The target is a cyclic nucleotide-binding domain-containing protein from Cyanobacteriota, possibly a single domain of it: MLEPAETVKIFQKQPTIKKFSSGQTIFTDGEVGDCMYGILSGEVELYVDGKVVETIHAGDVFGMGALVVPEQTRASTAIAKTDSELAILDRRGFLFAVQETPMFALLVMRSYSERLRTLKRSI

The starting design is a 69-residue minibinder with two helices: SKLKIDPAQVEYFVPEFKDVEELLEILVKRLKESKGRDPEYKEAIKKEAVELMKEARELLDEVEKVANQ

This is the structural model for those sequences.
């Protein structure tokens, strides 16, 4: 079973793997988003109100909100915590991935639940 | 010891739940429109997606409860 980030990589129209250095901003709260990301290596922190609200690890995905509601603004700031390699998927590729591999949608939903479960357990 | 959930984490996960609900709607629509796919497969995927949404709702409710204590 593929991890969600590997599915993002497979459904790119072009091999678009972007490297981010530690501390580099990937996107900023309030900007209109047009893609989601799969983490192939490294870690990404998400910030709300200047606070880290999540650390997302290799194998997982983030940024889907911009694709499920067109032109939705980013609800967080994403910053590379470590040097990272990210696969990028636009809306067309995302919709195609869901259609061709419905399991991808389940993996994204499960990722959300597992991240909540992890937060709950840390209490 | 019990650590508190930062309200900023709730502010992140609550809107993201709505995005996951939108993904469910997209998935259900794409499965309905898929005419050449096995109906039992489509139903199994839909059923699992609904169960995942129920789990996510329950987890989010628990997180919100702790954050409000």
């Amino acid at each position: 079973m593929l991890e969600p980030a590997e599915t993002v990589k497979i459904f790119q129209k072009q091999p678009t793997i972007k490297k981010f250095s530690s501390g580099q901003t990937i996107f900023t709260d309030g900007e209109v988003g047009d893609c989601m990301y799969g983490i192939l290596s490294g870690e990404v922190e998400l910030y709300v109100d200047g606070k880290v609200v999540e650390t997302i690890h290799a194998g997982d995905v983030f940024g889907m909100g911009a694709l499920v509601v067109p032109e939705q603004t980013r609800a967080s700031t994403a910053i590379a915590k470590t040097d990272s390699e990210l696969a990028i998927l636009d809306r067309r590729g995302f919709l195609f991935a869901v259609q061709e591999t419905p399991m991808f949608a389940l993996l994204v939903m499960r990722s959300y639940s597992e991240r909540l479960r992890t937060l709950k357990r840390s209490i | 010891s019990k650590l508190k959930i930062d309200p900023a984490q709730v502010e992140y996960f609550v809107p993201e739940f709505k995005d996951v609900e939108e993904l469910l709607e997209i998935l259900v629509k794409r499965l309905k429109e898929s005419k050449g796919r096995d109906p039992e497969y489509k139903e199994a995927i839909k059923k699992e997606a609904v169960e995942l949404m129920k789990e996510a709702r329950e987890l989010l409710d628990e997180v919100e409860k702790v954050a409000n204590q």

The site is largely helical. It includes a nonpolar stretch of the target around M64, V68, F94, L95, V98 and P102, and continues along a helix bearing M109, Y112, L116 and the basic residues R110, R115, R117 and K120. Strands carrying target V48, K51 and E54 border it. Every structure and outcome here is computed, and none rests on a binding measurement.

Q: With the starting design as the running best, what do D19W, Y41N and E48D do?

A: Predicted binding is greatly reduced, and the candidate has no reliable pose. Binder D19 originally lies against target G65 and V68 and hydrogen-bonds to Q72, while binder E48 pairs with target R110. Tryptophan may crowd the first spot and the shorter aspartate may fall short at the second, but the effects cannot be separated.

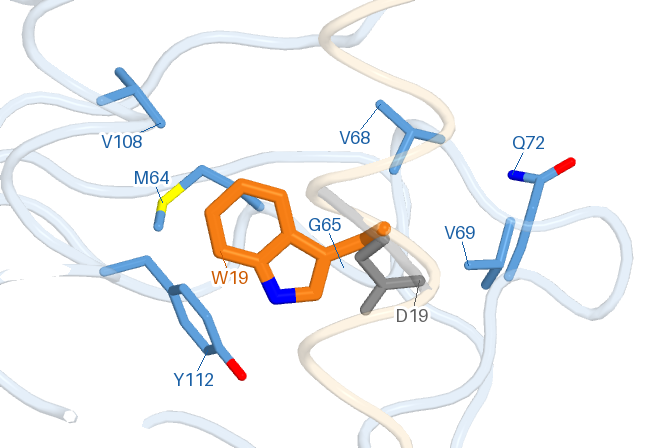
D19W near target G65, V68 and Q72, with the old side chain gray, the new one orange and target residues blue. Here and below, any dashes link polar atoms that lie close in one sampled model; a bond that most other predictions lack is treated as absent in the text.

Q: How does the binder fare with L3W, L23M and Y41I?

A: It is predicted to bind far more weakly, with no dependable placement. Binder L3 and Y41 only graze the target, whereas L23 nestles among target M64, F94, A105, V108 and M109. That makes L23M the natural suspect: methionine is also nonpolar, but its unbranched shape may fit less well.

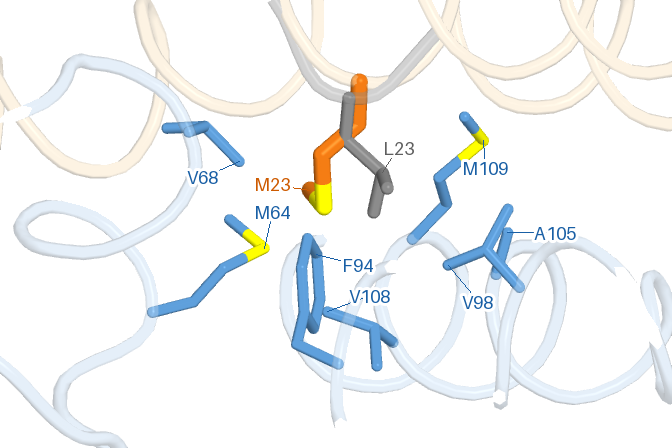
L23M, laid onto the earlier design's pose, among target M64, F94, V108 and M109.

Q: What follows from A8F, D19L and L27W, all in the first helix?

A: These substitutions are expected to hurt badly, and the model cannot settle on a complex. Binder A8 had rested against target V48 and K51, D19 against G65 and V68, and L27 against V98, P102 and A105. The added bulk could plausibly hold the helix away from the target.

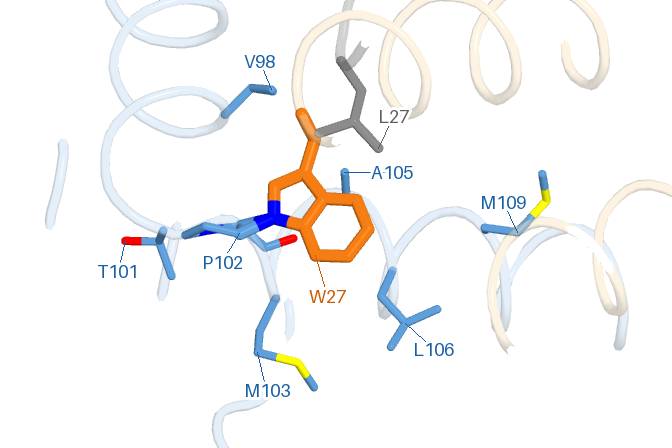
L27W beside target V98, P102 and A105.

Q: And if the substitutions are L3N, E16D and A49E?

A: The candidate is far inferior by the score, and its pose is uncertain. Shortening binder E16 may weaken its salt bridge to target R115. Binder A49 sits against target M109, so glutamate there probably forces a charge into nonpolar surroundings.

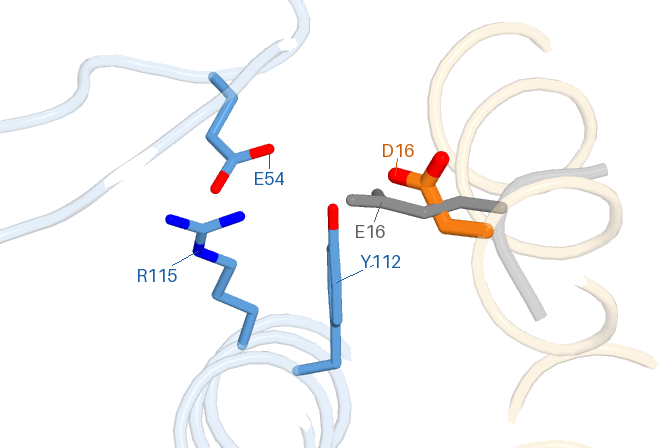
E16D with target E54, Y112 and R115.

Q: What happens when E22W, R37F and L59Y add three aromatic side chains?

A: Predicted binding is essentially unchanged, so the starting design stays. Binder W22 exchanges contact with target V69 for M64, L67, F94 and L95, while keeping V68. Binder F37 still touches target P102 but cannot make arginine's hydrogen bond to the Q99 backbone, and binder Y59 shifts from target S113 toward K120. The extra nonpolar contact may simply be offset by lost polar bonds.

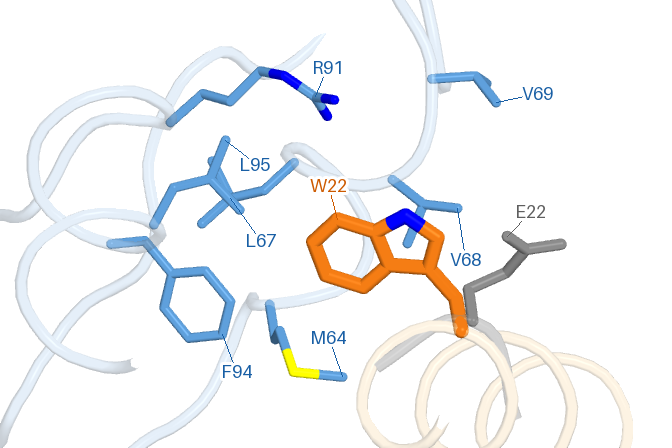
E22W with target M64, L67, V68, F94 and L95.

Q: Where do D6S, D19A and R30F leave the design?

A: About level in predicted binding, and the candidate is not kept. Binder S6 gives up the salt bridge to target K51, and A19 loses the hydrogen bond to target Q72, touching M64 instead. At binder position 30, phenylalanine trades a hydrogen bond with target Q99 for packing across L95, V98 and Q99. None of those polar bonds appears indispensable.

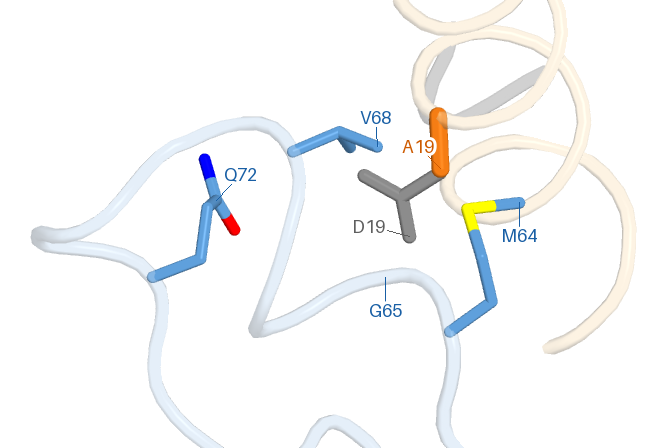
D19A near target M64, G65, V68 and Q72.

Q: What comes of combining E22Y, R30F and L59D?

A: This candidate is predicted to bind more tightly and becomes the running best. Binder L59 had only packed against the target, while D59 forms salt bridges with both R117 and K120, an apt match for this basic patch. Binder F30 again covers target L95, V98 and Q99, and Y22 keeps the glutamate's neighbors, target V68 and V69. The new charge pairs are an attractive explanation, though all three substitutions share the credit.

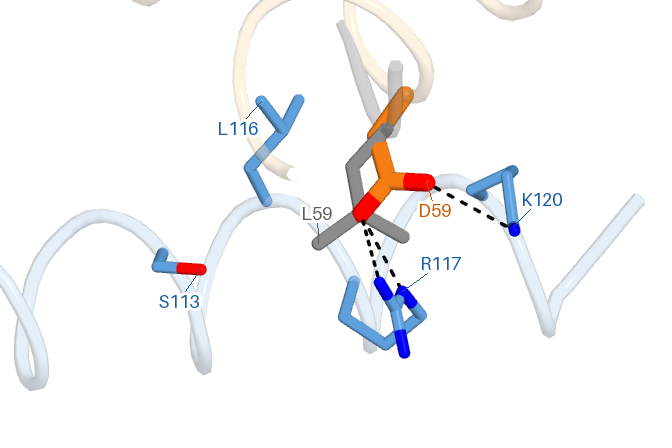
L59D with target S113, L116, R117 and K120.

Q: What is the effect of I5L, V63A and V66N, near the binder's two ends?

A: They are expected to reduce affinity. Binder V63 had touched target L119 and K120, and V66 had touched I123, but neither replacement holds a steady contact. Binder L5 moves from target I123 to L119. Binder L3 gains some packing nearby, apparently too little to make up for the two valines.

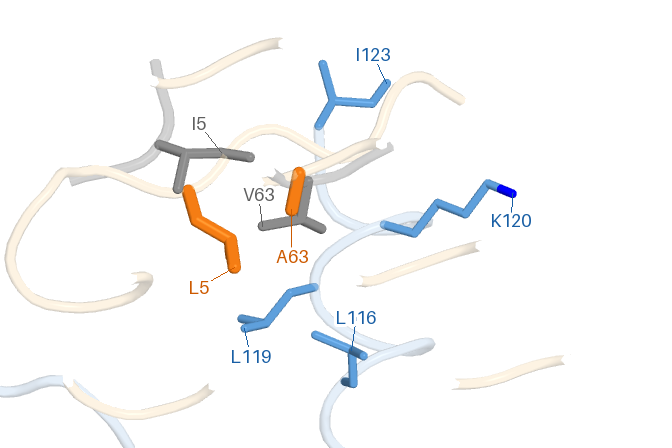
V63A and I5L near target L119, K120 and I123.

Q: How do F13L, F30M and V63G compare with the running best?

A: The candidate is predicted to bind much more weakly. Binder L13 keeps target L116 and L119 but loses the phenylalanine's contacts with E54, Y112 and R115. Binder M30 touches the same residues as F30, so its contacts explain little. Glycine at binder position 63 removes the packing against the target and may also loosen the helix.

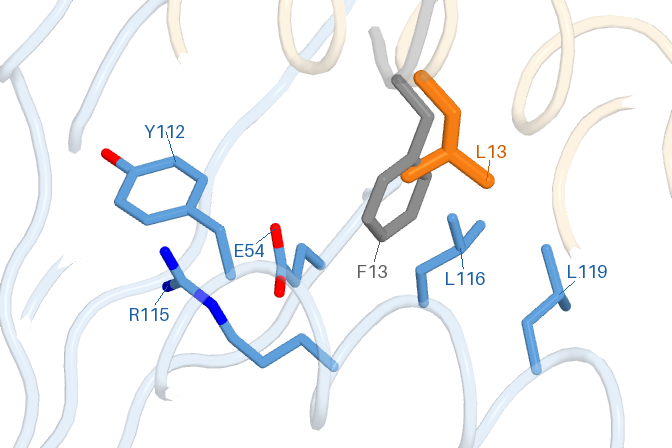
F13L with target E54, Y112, R115, L116 and L119.

Q: What about L27N, I45A and E48L?

A: Predicted binding drops steeply. Binder N27 leaves target P102 and sets a polar amide against A105 and M109. Binder residues 45 and 48 both used to press on target L106 and now scarcely reach it, and the salt bridge from E48 to target R110 is gone. Together these changes probably weaken the middle of the interface.

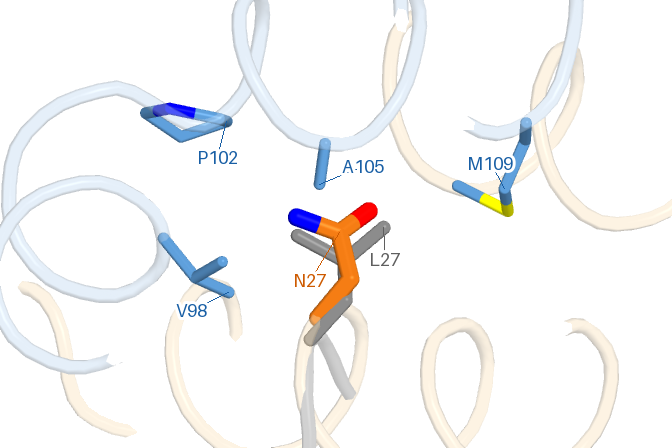
L27N near target V98, P102, A105 and M109.

Q: What do A8E, F13K and L52I bring?

A: Predicted binding is improved, and this candidate takes over as the running best. Binder E8 forms a salt bridge with target K51, while binder D6 loses its own. Binder K13 gives up the ring's contact with target Y112 and pairs with E54, still lying along L116 and L119, although the like charge of R115 is close. Binder I52 touches target M109 and R110, as leucine did. Charge matching along the strands may contribute, but no substitution is tested alone.

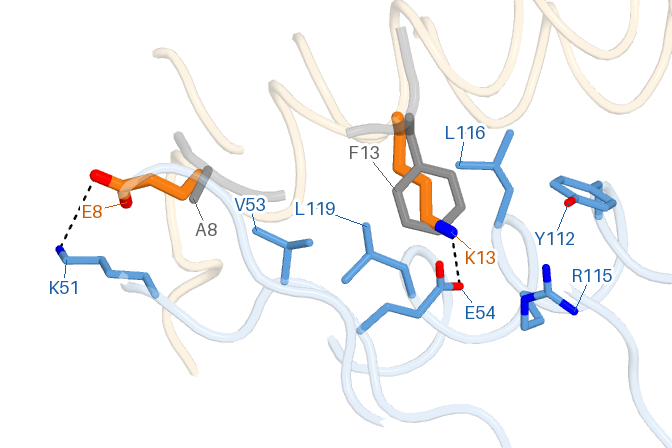
F13K and A8E with target K51, E54, R115, L116 and L119.

Q: What changes with K13A, V20M and G36K?

A: Predicted binding holds roughly steady, and the running best stays. Binder A13 loses the bridge to target E54 and most of the packing. Meanwhile, binder M20 adds target S113 to its contacts with M109 and Y112, and K36, in a binder loop, newly pairs with target E100. Either these gains compensate or the lysine at 13 matters less than its contacts suggest.

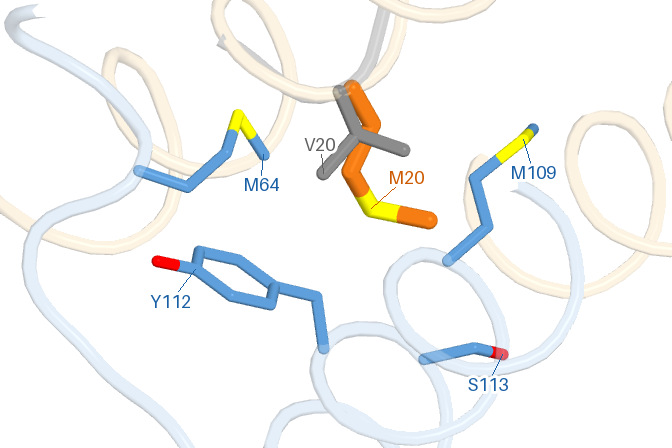
V20M with target M109, Y112 and S113.

Q: How does the design respond to K13E, I26L and E62K?

A: A large loss of affinity is expected. Binder E13 has no lasting contact where lysine paired with target E54, and binder K62 faces target K120 with a like charge in place of a salt bridge. Binder L26 keeps target L95 but trades V68 for V98. Repulsion from the two charge reversals is a likely cause.

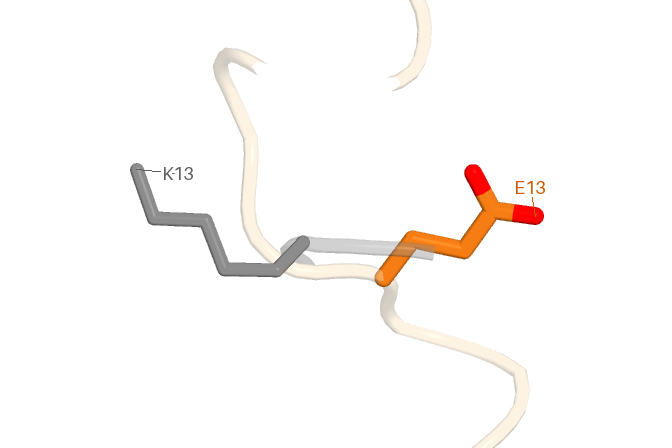
K13E, with the old binder laid onto the new pose and no target residue close enough to be drawn.

Q: What is the result of I26Q, L27A and V63E?

A: The candidate is predicted to bind far more weakly and finds no convincing pose. Binder I26 had covered target V68 and L95, and L27 had covered V98, P102 and A105. Making one polar and the other small probably strips away key nonpolar packing. Binder E63 might have paired with target K120, which the valine touched, but no rescue is evident.

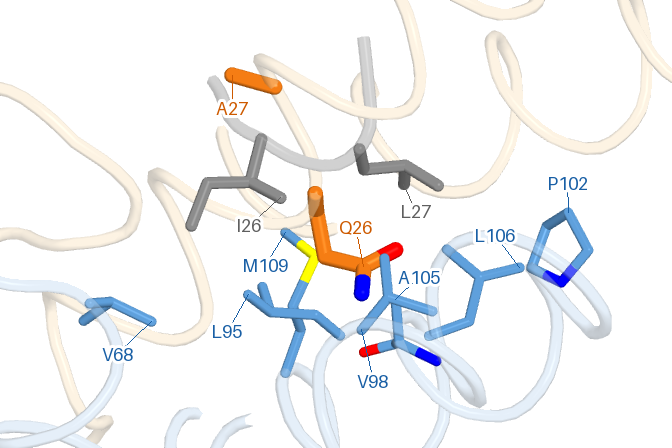
L27A and I26Q, laid onto the earlier design's pose, near target V68, L95, V98, P102 and A105.

Q: How do E16Y, A56E and D59G turn out?

A: They are expected to hurt considerably. Binder Y16 stays against target Y112 and removes a like charge near E54, which looks harmless. However, binder G59 forfeits the salt bridges to target R117 and K120, and binder E56 places an acid against nonpolar target L116. The changes in the second helix are the likelier culprits.

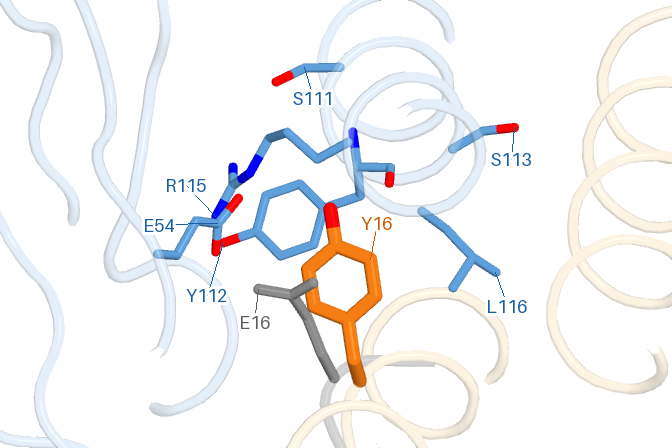
E16Y with target E54, Y112 and R115.

Q: What do the larger side chains of E8Y, D19W and L23W do?

A: Predicted binding is sharply reduced. Binder Y8 touches target D49 and K51 but makes no salt bridge. Binder W19 extends from target G65 to M64 and V68, and W23 leaves M64 while adding V98, F104 and A105. Yet binder Y22, I26 and L27 each lose a contact, suggesting that the big rings disturb the seating of the helix.

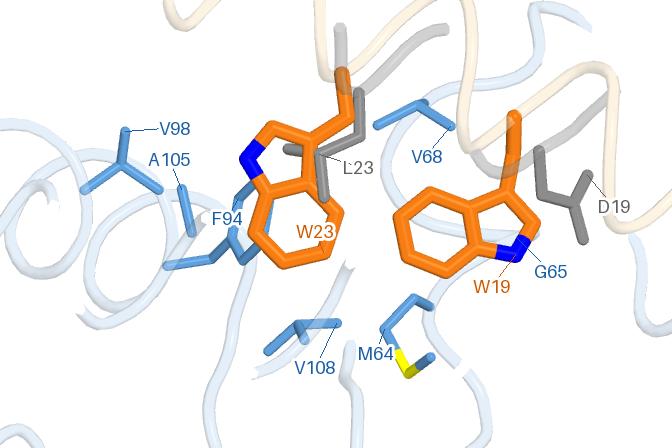
L23W and D19W among target M64, G65, V68, F94 and V108.

Q: What is the verdict on F30M, E55K and E62Q?

A: This candidate is markedly inferior by the score, with no trustworthy pose. It removes the ring of binder F30 from target L95, V98 and Q99. It also makes the second helix less acidic: binder E62 had paired with target K120, and E55 lay just within reach of R117. Losing that charge complementarity may matter as much as losing the ring.

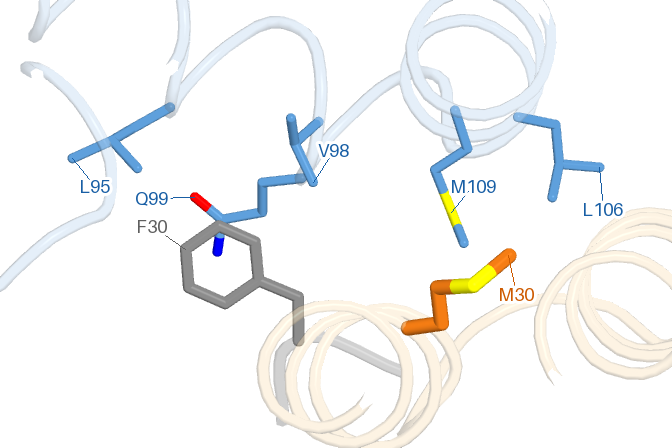
F30M, laid onto the earlier design's pose, beside target L95, V98 and Q99.

Q: Where do L23D, F30V and D59L lead?

A: To much weaker predicted binding and an unresolved pose. Aspartate at binder position 23 would bury a charge among target M64, F94, V108 and M109, probably the heaviest cost. Binder V30 offers less surface to target L95 and V98. Binder L59 cannot pair with target R117 or K120, although the starting design accommodates leucine there.

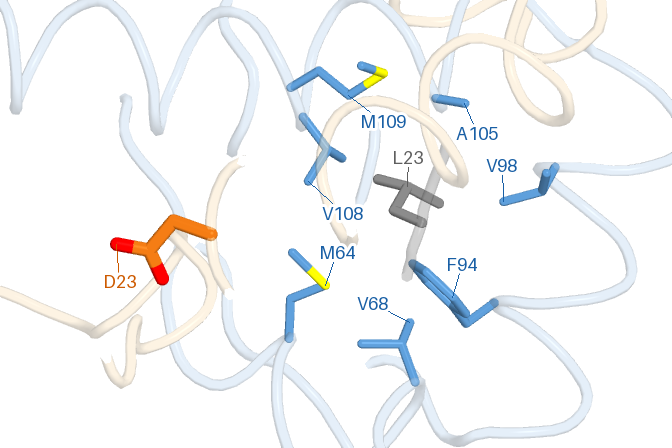
L23D, laid onto the earlier design's pose, among target M64, F94, V108 and M109.

Q: What do Y41F, I45L and A56M do to the second helix's fit?

A: Predicted binding is about the same, and they are not adopted. Binder F41 loses an already marginal contact, and L45 keeps target P102 and L106 while letting go of M103. Binder M56 reaches target Y112, S113 and L116, more than alanine did, but binder L60 loses L116. This face seems to tolerate such nonpolar exchanges.

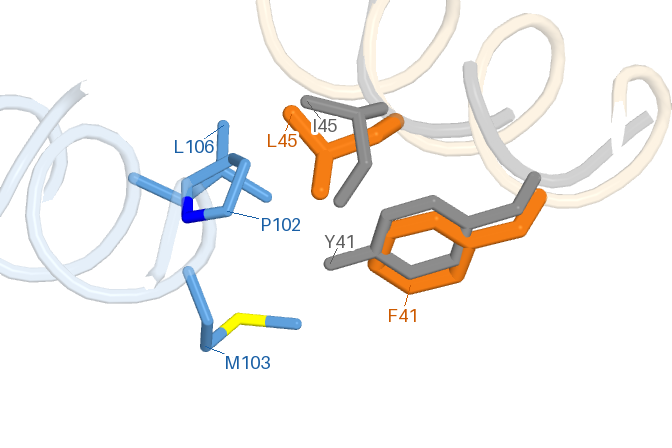
I45L and Y41F near target P102, M103 and L106.

The best design overall carries E22Y, R30F and L59D together with A8E, F13K and L52I. It is predicted to bind more tightly than the start, with a confidently modelled interface: SKLKIDPEQVEYKVPEFKDVEYLLEILVKFLKESKGRDPEYKEAIKKEAVEIMKEAREDLDEVEKVANQ

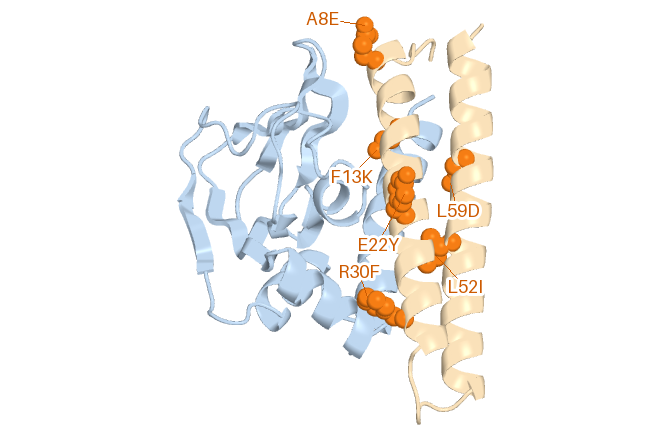
The final complex, with the target pale blue, the binder pale orange and side chains that differ from the start as orange spheres.

Because the substitutions come in groups, the lessons for single positions are inferences. The predictions favor a closely fitted nonpolar center: binder L23 against target M64, F94, V108 and M109, I26 against V68 and L95, and L27 against V98, P102 and A105. Every candidate that alters one of these three fares far worse. An aromatic ring suits binder position 30, beside target L95 and V98, while binder positions 20, 45 and 52 accept more than one nonpolar side chain near target L106 and M109.

Around that center, the predictions favor matched charges: acids at binder positions 48, 59 and 62 for target R110, R117 and K120, an acid at 8 for target K51, and, less certainly, lysine at 13 for target E54. They also favor keeping binder V63 and V66 against the end of the target's last helix. They disfavor bulky side chains at binder positions 19, 23 and 27, polar groups in the nonpolar center, glycine at 59 or 63, and charge reversals facing target E54 or K120.